Editing a nanobody against the UPF0102 protein EYP82_06260

The target is the UPF0102 protein EYP82_06260 from Aquificota, possibly a single domain of it: MNKRKIGIQKENLAVNYLKNKGYKIIKQNFYTKYGEIDIIAKNKDTLVFIEVRSKSYNKFGTPEETINKTKQRKIINTAKIFLKNYNLDFEEIRFDVIAIFEENINHIENAFHLE

The starting nanobody, numbered sequentially along its chain, is: QVQLVESGGGLVQAGGSLRLSCAASGITFFIKAMGWYRQAPGKERELVAGIDLYDGSTYYADSVKGRFTISRDNAKNTVYLQMNSLKPEDTAVYYCAARLLGQREYLYWGQGTQVTVSS

In silico complex, binder last:
């Protein structure tokens, strides 16, 4: 319960950040039985699938901003389901991470690719 | 994001055959459909053949039905256009095109390959 409320607060911070950067929010909290995507947004002609998470740090005190491959696959498969059910104007697809600590935001564009 | 590379064009005599290939790269996991368009000098680009990569359904323009066959490599994001019984009227630049899932209007285009059918 408390973790869900804190997660919602972080997502709202991320949404406000994205809107201030000129993104249009298409969908929040898109859930399927295969996975979920926190924010789906559009920036110009790019459709962006966004994972919102807490900042994490390695043992040297520097940020860790990568998403493991299992999570990447869940996000990619969930994006495919989203796209099957929507008809949108876009030219490119991008996968981003927004990492938040307290109210400090780190937006990582192209956090991973489908290679 | 999606790159399309055509090959297989060339000069052929009427009645002959050519096989065009189009290889897709980039974010290919999301490609819904691929197809071939052609444009002769002074004419509008027209859809010749298409294939839905999810259900395998195909489309052919009336002018090529029975002569052209579109197919795909099951293991790759490559489509082929087998062109048989070629006519001078088939002379054109042939363009590969692709559409992603969820795209309303946008198409990715290859750079085109020339097909010339001499009498």
């Amino acid at each position: 319960m408390n973790k869900r409320k804190i997660g919602i607060q972080k997502e709202n911070l991320a949404v406000n950040y994205l809107k201030n950067k000129g993104y249009k929010i298409i969908k929040q909290n898109f859930y399927t039985k295969y996975g979920e995507i926190d924010i789906i947004a559009k920036n110009k002609d790019t459709l962006v699938f966004i994972e919102v998470r807490s900042k994490s740090y390695n043992k040297f005190g520097t940020p860790e901003e990568t998403i493991n491959k299992t999570k990447q696959r869940k996000i990619i498969n969930t994006a495919k389901i989203f796209l099957k059910n929507y008809n949108l104007d876009f030219e490119e697809i991008r996968f981003d991470v927004i990492a938040i600590f307290e109210e400090n935001i780190n937006h990582i564009e192209n956090a991973f690719h489908l290679e | 994001q999606v790159q399309l590379v055509e090959s297989g064009g060339g000069l052929v005599q009427a009645g002959g055959s050519l096989r065009l290939s189009c290889a897709a790269s980039g974010i290919t996991f999301f490609i819904k459909a691929m197809g071939w368009y052609r444009q002769a000098p002074g004419k509008e680009r027209e859809l010749v053949a298409g294939i839905d990569l999810y259900d395998g359904s195909t489309y052919y323009a009336d002018s090529v039905k029975g002569r052209f066959t579109i197919s795909r490599d099951n293991a790759k994001n490559t489509v082929y256009l087998q062109m048989n019984s070629l006519k001078p009227e088939d002379t054109a630049v042939y363009y590969c095109a692709a559409r992603l899932l969820g795209q309303r209007e946008y198409l990715y285009w290859g750079q085109g390959t020339q097909v010339t059918v001499s009498s």

All structures and effects on binding described here are computed predictions, with none measured in a laboratory.

The first variant carries Q103N, in the binder's CDR3 loop, and is predicted to improve binding. Like glutamine, the shorter asparagine packs against target Phe90 and hydrogen-bonds to its backbone. Nearby, binder Leu100 gains contact with Phe90, while binder Gly102 loses a backbone hydrogen bond to target Leu83 and binder Gln1 stops packing against target Ile93. The shorter amide may let the loop settle more comfortably around Phe90. Q103N is kept, and this variant becomes the running best.

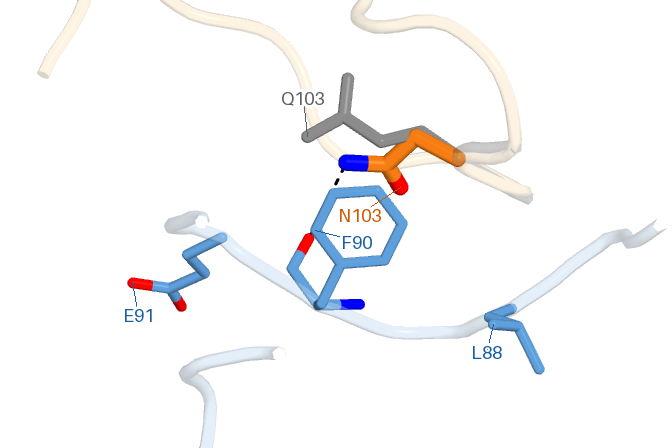
Q103N beside target Leu88, Phe90 and Glu91, with the old side chain in gray, the new one in orange and target residues in blue. These views use one predicted model apiece and draw its polar contacts as dashes; the text goes by what most predictions agree on, which may be fewer bonds.

With G102L, one position earlier in CDR3, predicted affinity decreases sharply. Binder Gly102 makes a backbone-to-backbone hydrogen bond with target Leu88, whereas the leucine variant has no reliable bound arrangement. Glycine fits tight spaces and adopts backbone angles that strain other residues, and either property could matter here. Gly102 stays.

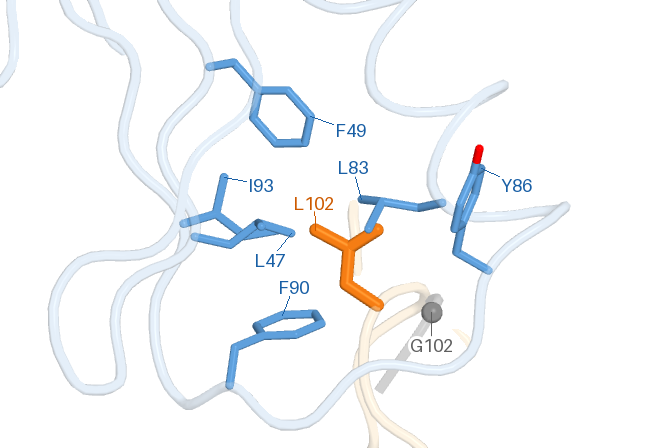
G102L laid onto the earlier pose, near target Leu83, Tyr86, Phe90 and Ile93.

Y106H, also in CDR3, gives a poorer predicted binder. Both the old tyrosine and the new histidine pack against target Glu91, so the contacts alone do not explain the loss. Perhaps the smaller ring covers that part of the surface less well. The edit is dropped.

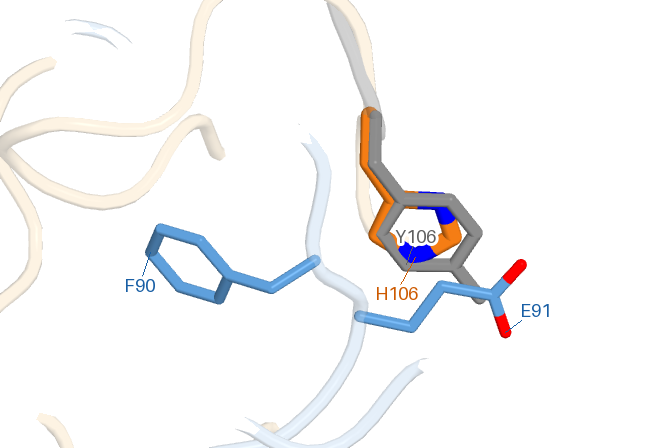
Y106H beside target Phe90 and Glu91.

Y106K, at the same position, is predicted to impair binding. Lysine keeps the packing against target Glu91 and adds a salt bridge to it. However, binder Leu100 leaves target Phe90, and binder Arg104 loses hydrogen bonds to the backbone of target Asn87 and Leu88, although the contacts given up with Q103N return. An exposed salt bridge competes with water and may be worth less than a broad ring that steadies the loop. Tyr106 is retained.

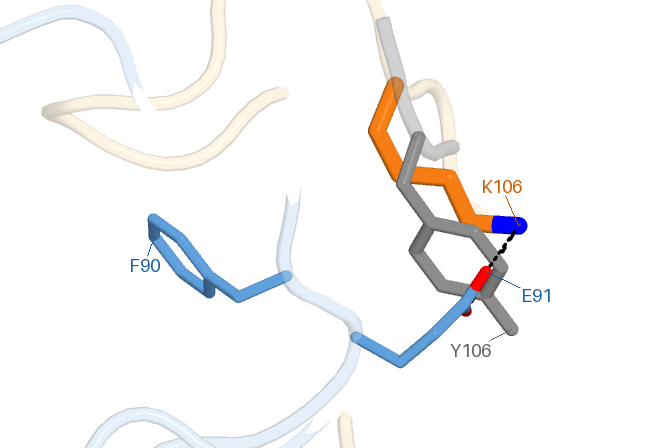
Y106K beside target Phe90 and Glu91.

The next variant carries L100R in CDR3, and the modelled interface deteriorates severely. Binder Leu100 rests on the nonpolar side chains of target Phe90 and Ile93; with arginine, the model finds no convincing complex. A long, charged side chain probably suits this oily patch poorly, even with acidic target residues close by. Leucine remains.

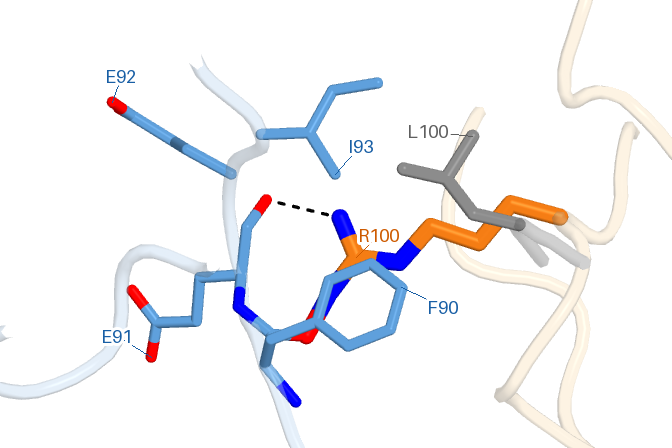
L100R near target Phe90, Glu91, Glu92 and Ile93.

F29H, in CDR1, leaves predicted binding essentially unchanged. Phenylalanine packs against target Ile76 and Lys80, while histidine touches target Leu114 instead, and binder Tyr54 loses its contacts with Lys80. That so much can be traded without effect suggests that the phenylalanine contributes little overall. The running best is not replaced.

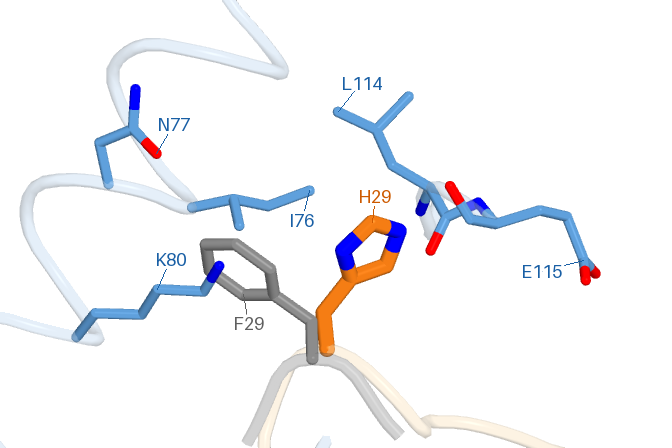
F29H among target Ile76, Lys80 and Leu114.

Predicted binding is also about the same with Y54F, in CDR2. Removing the hydroxyl costs a hydrogen bond to target Lys80, but the ring still packs against Lys80 and Lys84, and the backbone of binder Phe29 picks up a hydrogen bond to Lys80. The hydroxyl appears dispensable, perhaps because the flexible lysine finds another partner. The edit is not adopted.

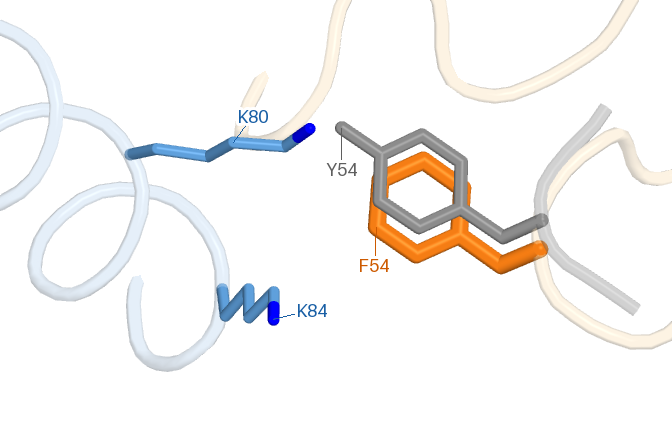
Y54F beside target Lys80 and Lys84.

Combining N103R with Y106K greatly reduces predicted affinity. Binder Asn103 and Tyr106 normally meet target Phe90 and Glu91, respectively, but this variant cannot be placed on the target with confidence. Since Y106K alone has a milder effect, the bulky arginine probably adds to the damage, by itself or together with the lysine. Neither edit is kept.

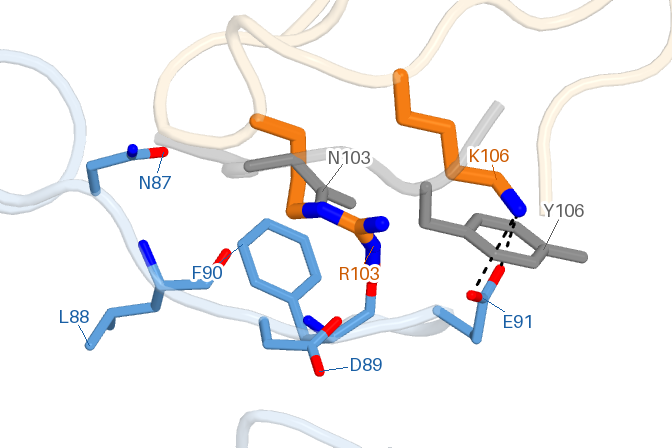
N103R and Y106K along the target segment from Asn87 to Glu91.

G102Y produces a far poorer predicted binder. As with leucine, no dependable complex emerges to replace the one in which binder Gly102 bonds to the backbone of target Leu88. An aliphatic and an aromatic side chain now give the same result, which points to limited room or backbone geometry as the likely cause. The running best keeps its glycine.

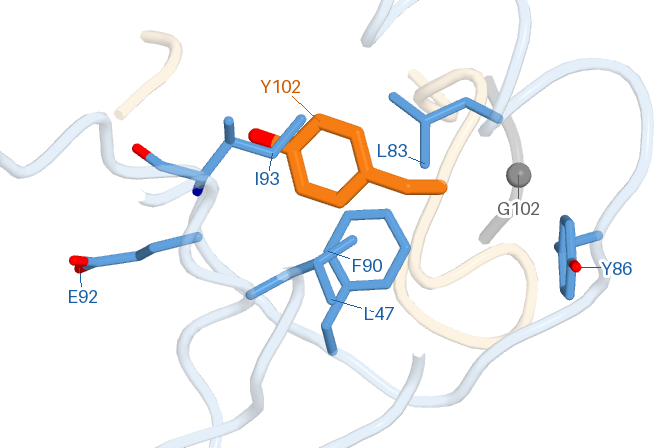
G102Y laid onto the earlier pose, near target Leu83, Phe90, Glu92 and Ile93.

I27M in CDR1, paired with Y108I in CDR3, makes no appreciable difference to predicted binding. Methionine packs against target Phe95, where the original isoleucine meets target Ile93. Binder Ile108 makes no lasting contact, giving up tyrosine's hydrogen bond to the backbone of target Glu91, and binder Tyr54 leaves target Lys84. Both positions may be tolerant, or the effects may cancel. The pair is set aside.

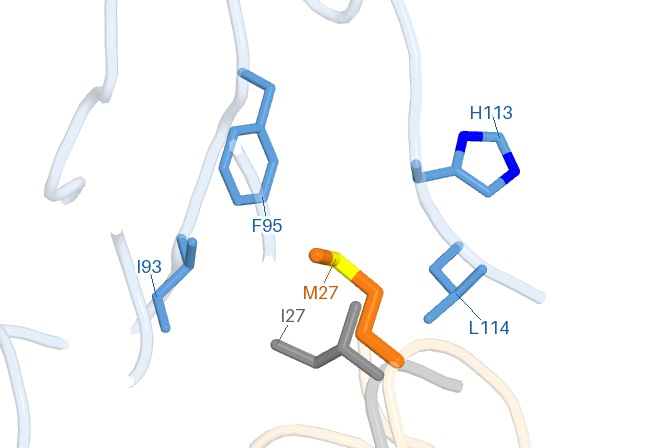
I27M near target Ile93, Phe95 and Leu114.

When G102I accompanies Y106L, predicted binding is strongly reduced. The running best uses these binder positions to contact target Leu88 and Glu91, whereas the variant has no well-defined placement. Isoleucine branches close to the backbone, making it an awkward substitute for glycine, but other replacements of Tyr106 are also unfavorable, so both edits could contribute. Both are discarded.

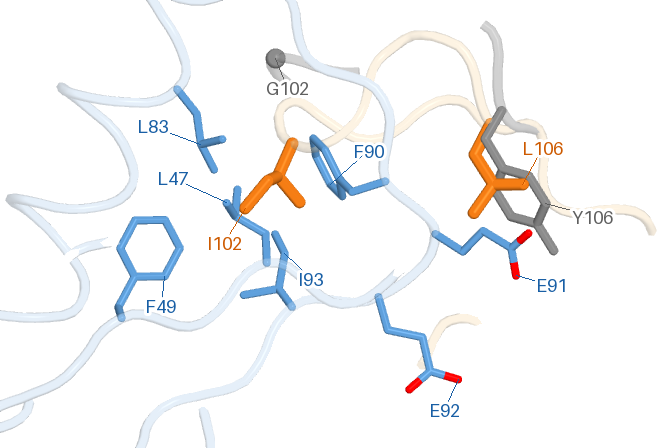
G102I and Y106L laid onto the earlier pose, near target Leu83, Phe90, Glu91 and Ile93.

Y54Q together with G102L is predicted to impair binding severely. No trustworthy complex remains to show whether glutamine can take over the contacts of binder Tyr54 with target Lys80 and Lys84. G102L alone has a similar effect, so this variant says little about Y54Q. The running best stands.

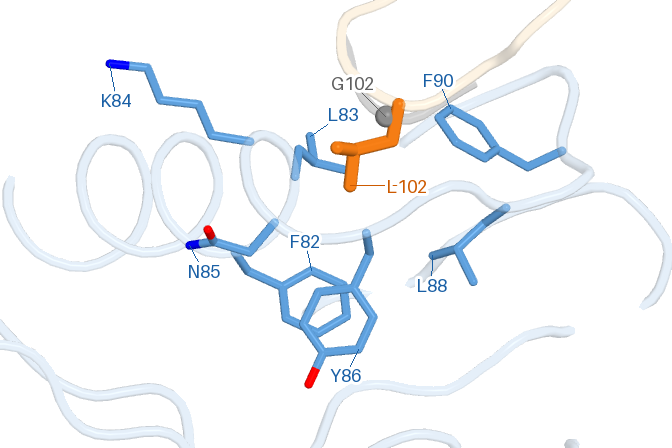
G102L laid onto the earlier pose, near target Leu83, Tyr86, Leu88 and Phe90.

With G102W and R104L, both in CDR3, the modelled interface deteriorates drastically. Binder Arg104 ordinarily forms a salt bridge with target Asp89, packs against Asn87 and Asp89, and hydrogen-bonds with Asn87 and Leu88. Leucine cannot supply the charge, and tryptophan adds great bulk in place of glycine. The binder's position becomes uncertain, and the two effects cannot be separated. Neither edit goes forward.

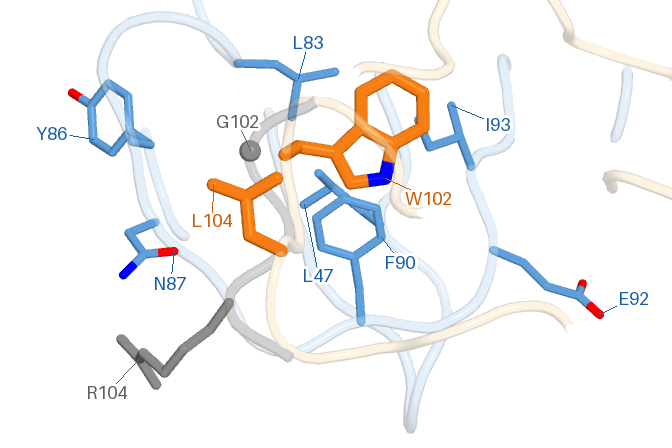
G102W and R104L laid onto the earlier pose, near target Leu83, Asn87, Phe90 and Ile93.

F29S in CDR1, combined with E105H in CDR3, increases predicted affinity. Serine hydrogen-bonds to target Lys80 in place of phenylalanine's packing against Ile76 and Lys80, while binder Tyr54 loses its hold on that lysine. Binder Glu105 lies close to the like-charged target Asp89, and histidine removes this negative charge while only grazing Asp89. Relief of repulsion and the new hydrogen bond are both plausible causes, but neither edit is tested alone. Both join Q103N in the new running best.

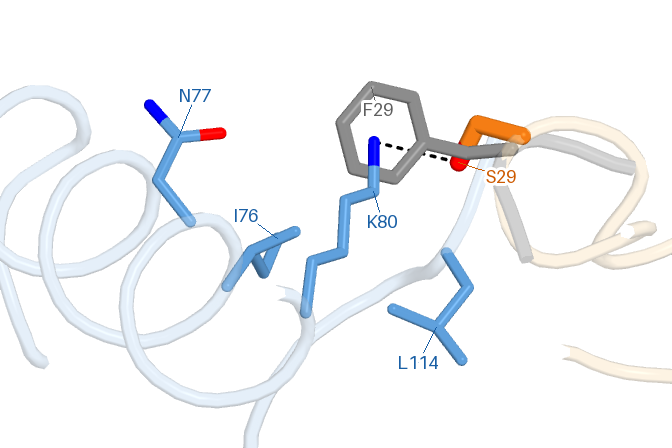
F29S near target Ile76, Lys80 and Leu114.

On this background, G102W with Y106S yields a much poorer predicted binder. The nanobody shifts, and its Trp102 packs against target Leu83, Glu92, Ile93 and Leu114, with hydrogen bonds to the backbone of Phe90 and Glu91 replacing glycine's bond to Leu88. Binder Arg104 and His105 gain hydrogen bonds to target Asp89. However, binder Ser106 has no stable contact, and binder Gln1 and Ile27 lose their contacts with target Ile93. Tryptophan seems to fit only by displacing the binder, so its many contacts need not mean a better interface. The edits are rejected.

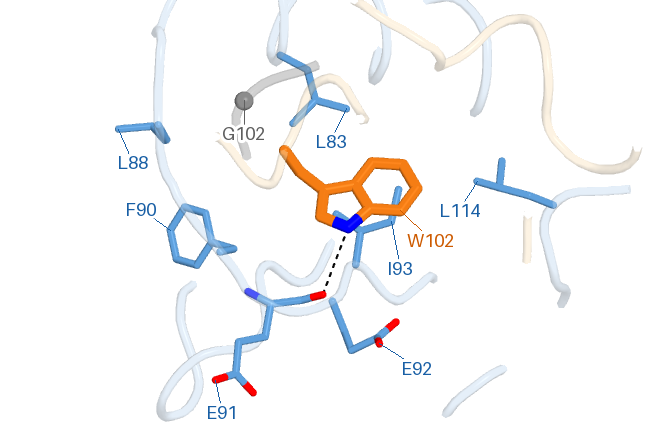
G102W near target Leu83, Phe90, Ile93 and Leu114, with the old binder laid onto the new pose.

Predicted binding is reduced by L101I with N103S, both in CDR3. Isoleucine keeps leucine's packing against target Leu83 and Lys84 but no longer reaches Lys80, while serine makes the same kinds of contact with target Phe90 as asparagine. The lost packing may explain the decline, although a cost from the smaller serine cannot be excluded. Leu101 and Asn103 stay.

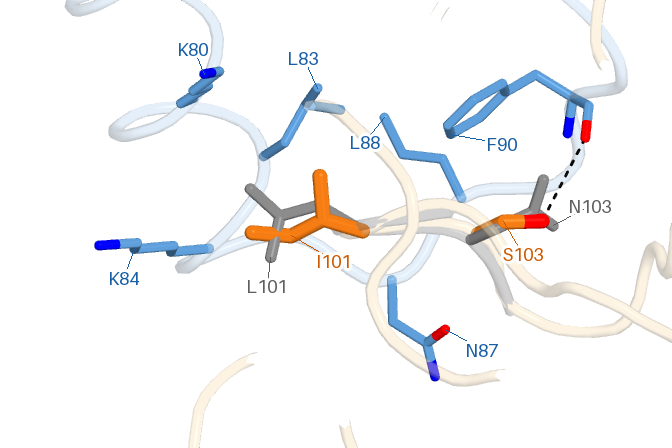
L101I and N103S near target Lys80, Leu83, Lys84 and Phe90.

L101Q with Y108L, again in CDR3, causes a large decrease in predicted affinity. Binder Leu101 normally lies against target Lys80, Leu83 and Lys84, and binder Tyr108 bonds to the backbone of target Glu91; the variant has no credible bound structure. Because Y108I is tolerated alongside I27M, the polar glutamine on a nonpolar contact surface is the likelier cause, though it is not isolated. Both edits are dropped.

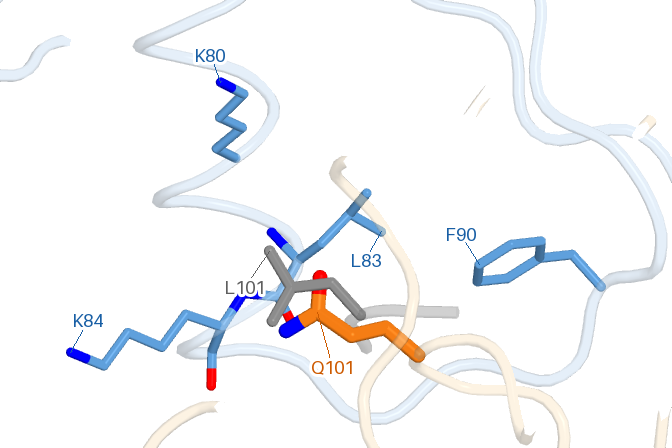
L101Q near target Lys80, Leu83, Lys84 and Phe90.

The best design overall carries F29S, Q103N and E105H. It is a far better predicted binder than the starting nanobody, although confidence in its modelled interface is only moderate.

Its sequence is: QVQLVESGGGLVQAGGSLRLSCAASGITSFIKAMGWYRQAPGKERELVAGIDLYDGSTYYADSVKGRFTISRDNAKNTVYLQMNSLKPEDTAVYYCAARLLGNRHYLYWGQGTQVTVSS

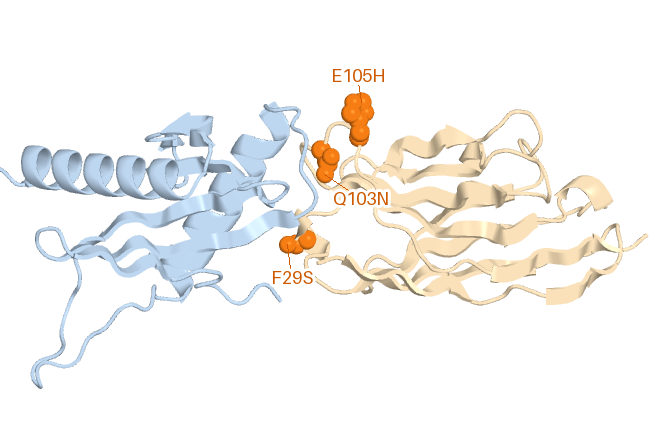
The final complex, with the target in pale blue, the binder in pale orange and side chains that differ from the start as orange spheres.

For this target, the predictions favor a binder that covers a nonpolar patch and hydrogen-bonds along the adjoining loop. Binder Phe30, never varied, lies against target Ile76, Ala79, Lys80, Leu83, Ile93 and Phe95. Beside it, leucine suits binder position 100, against target Phe90 and Ile93, and position 101, against target Leu83 and the hydrocarbon portions of Lys80 and Lys84. Along the target loop from Asn87 to Glu91, the preferred binder residues are glycine at 102, the short amide of asparagine at 103 and tyrosine at 106, with Arg104 supplying a salt bridge to target Asp89.

The predictions also favor a small polar residue at binder position 29, near target Lys80, combined with a nonacidic residue at 105, near target Asp89. Binder positions 27, 54 and 108 appear more forgiving. They argue against adding bulk at 102, placing charged or polar side chains at 100 or 101, and exchanging the ring at 106 for a salt bridge.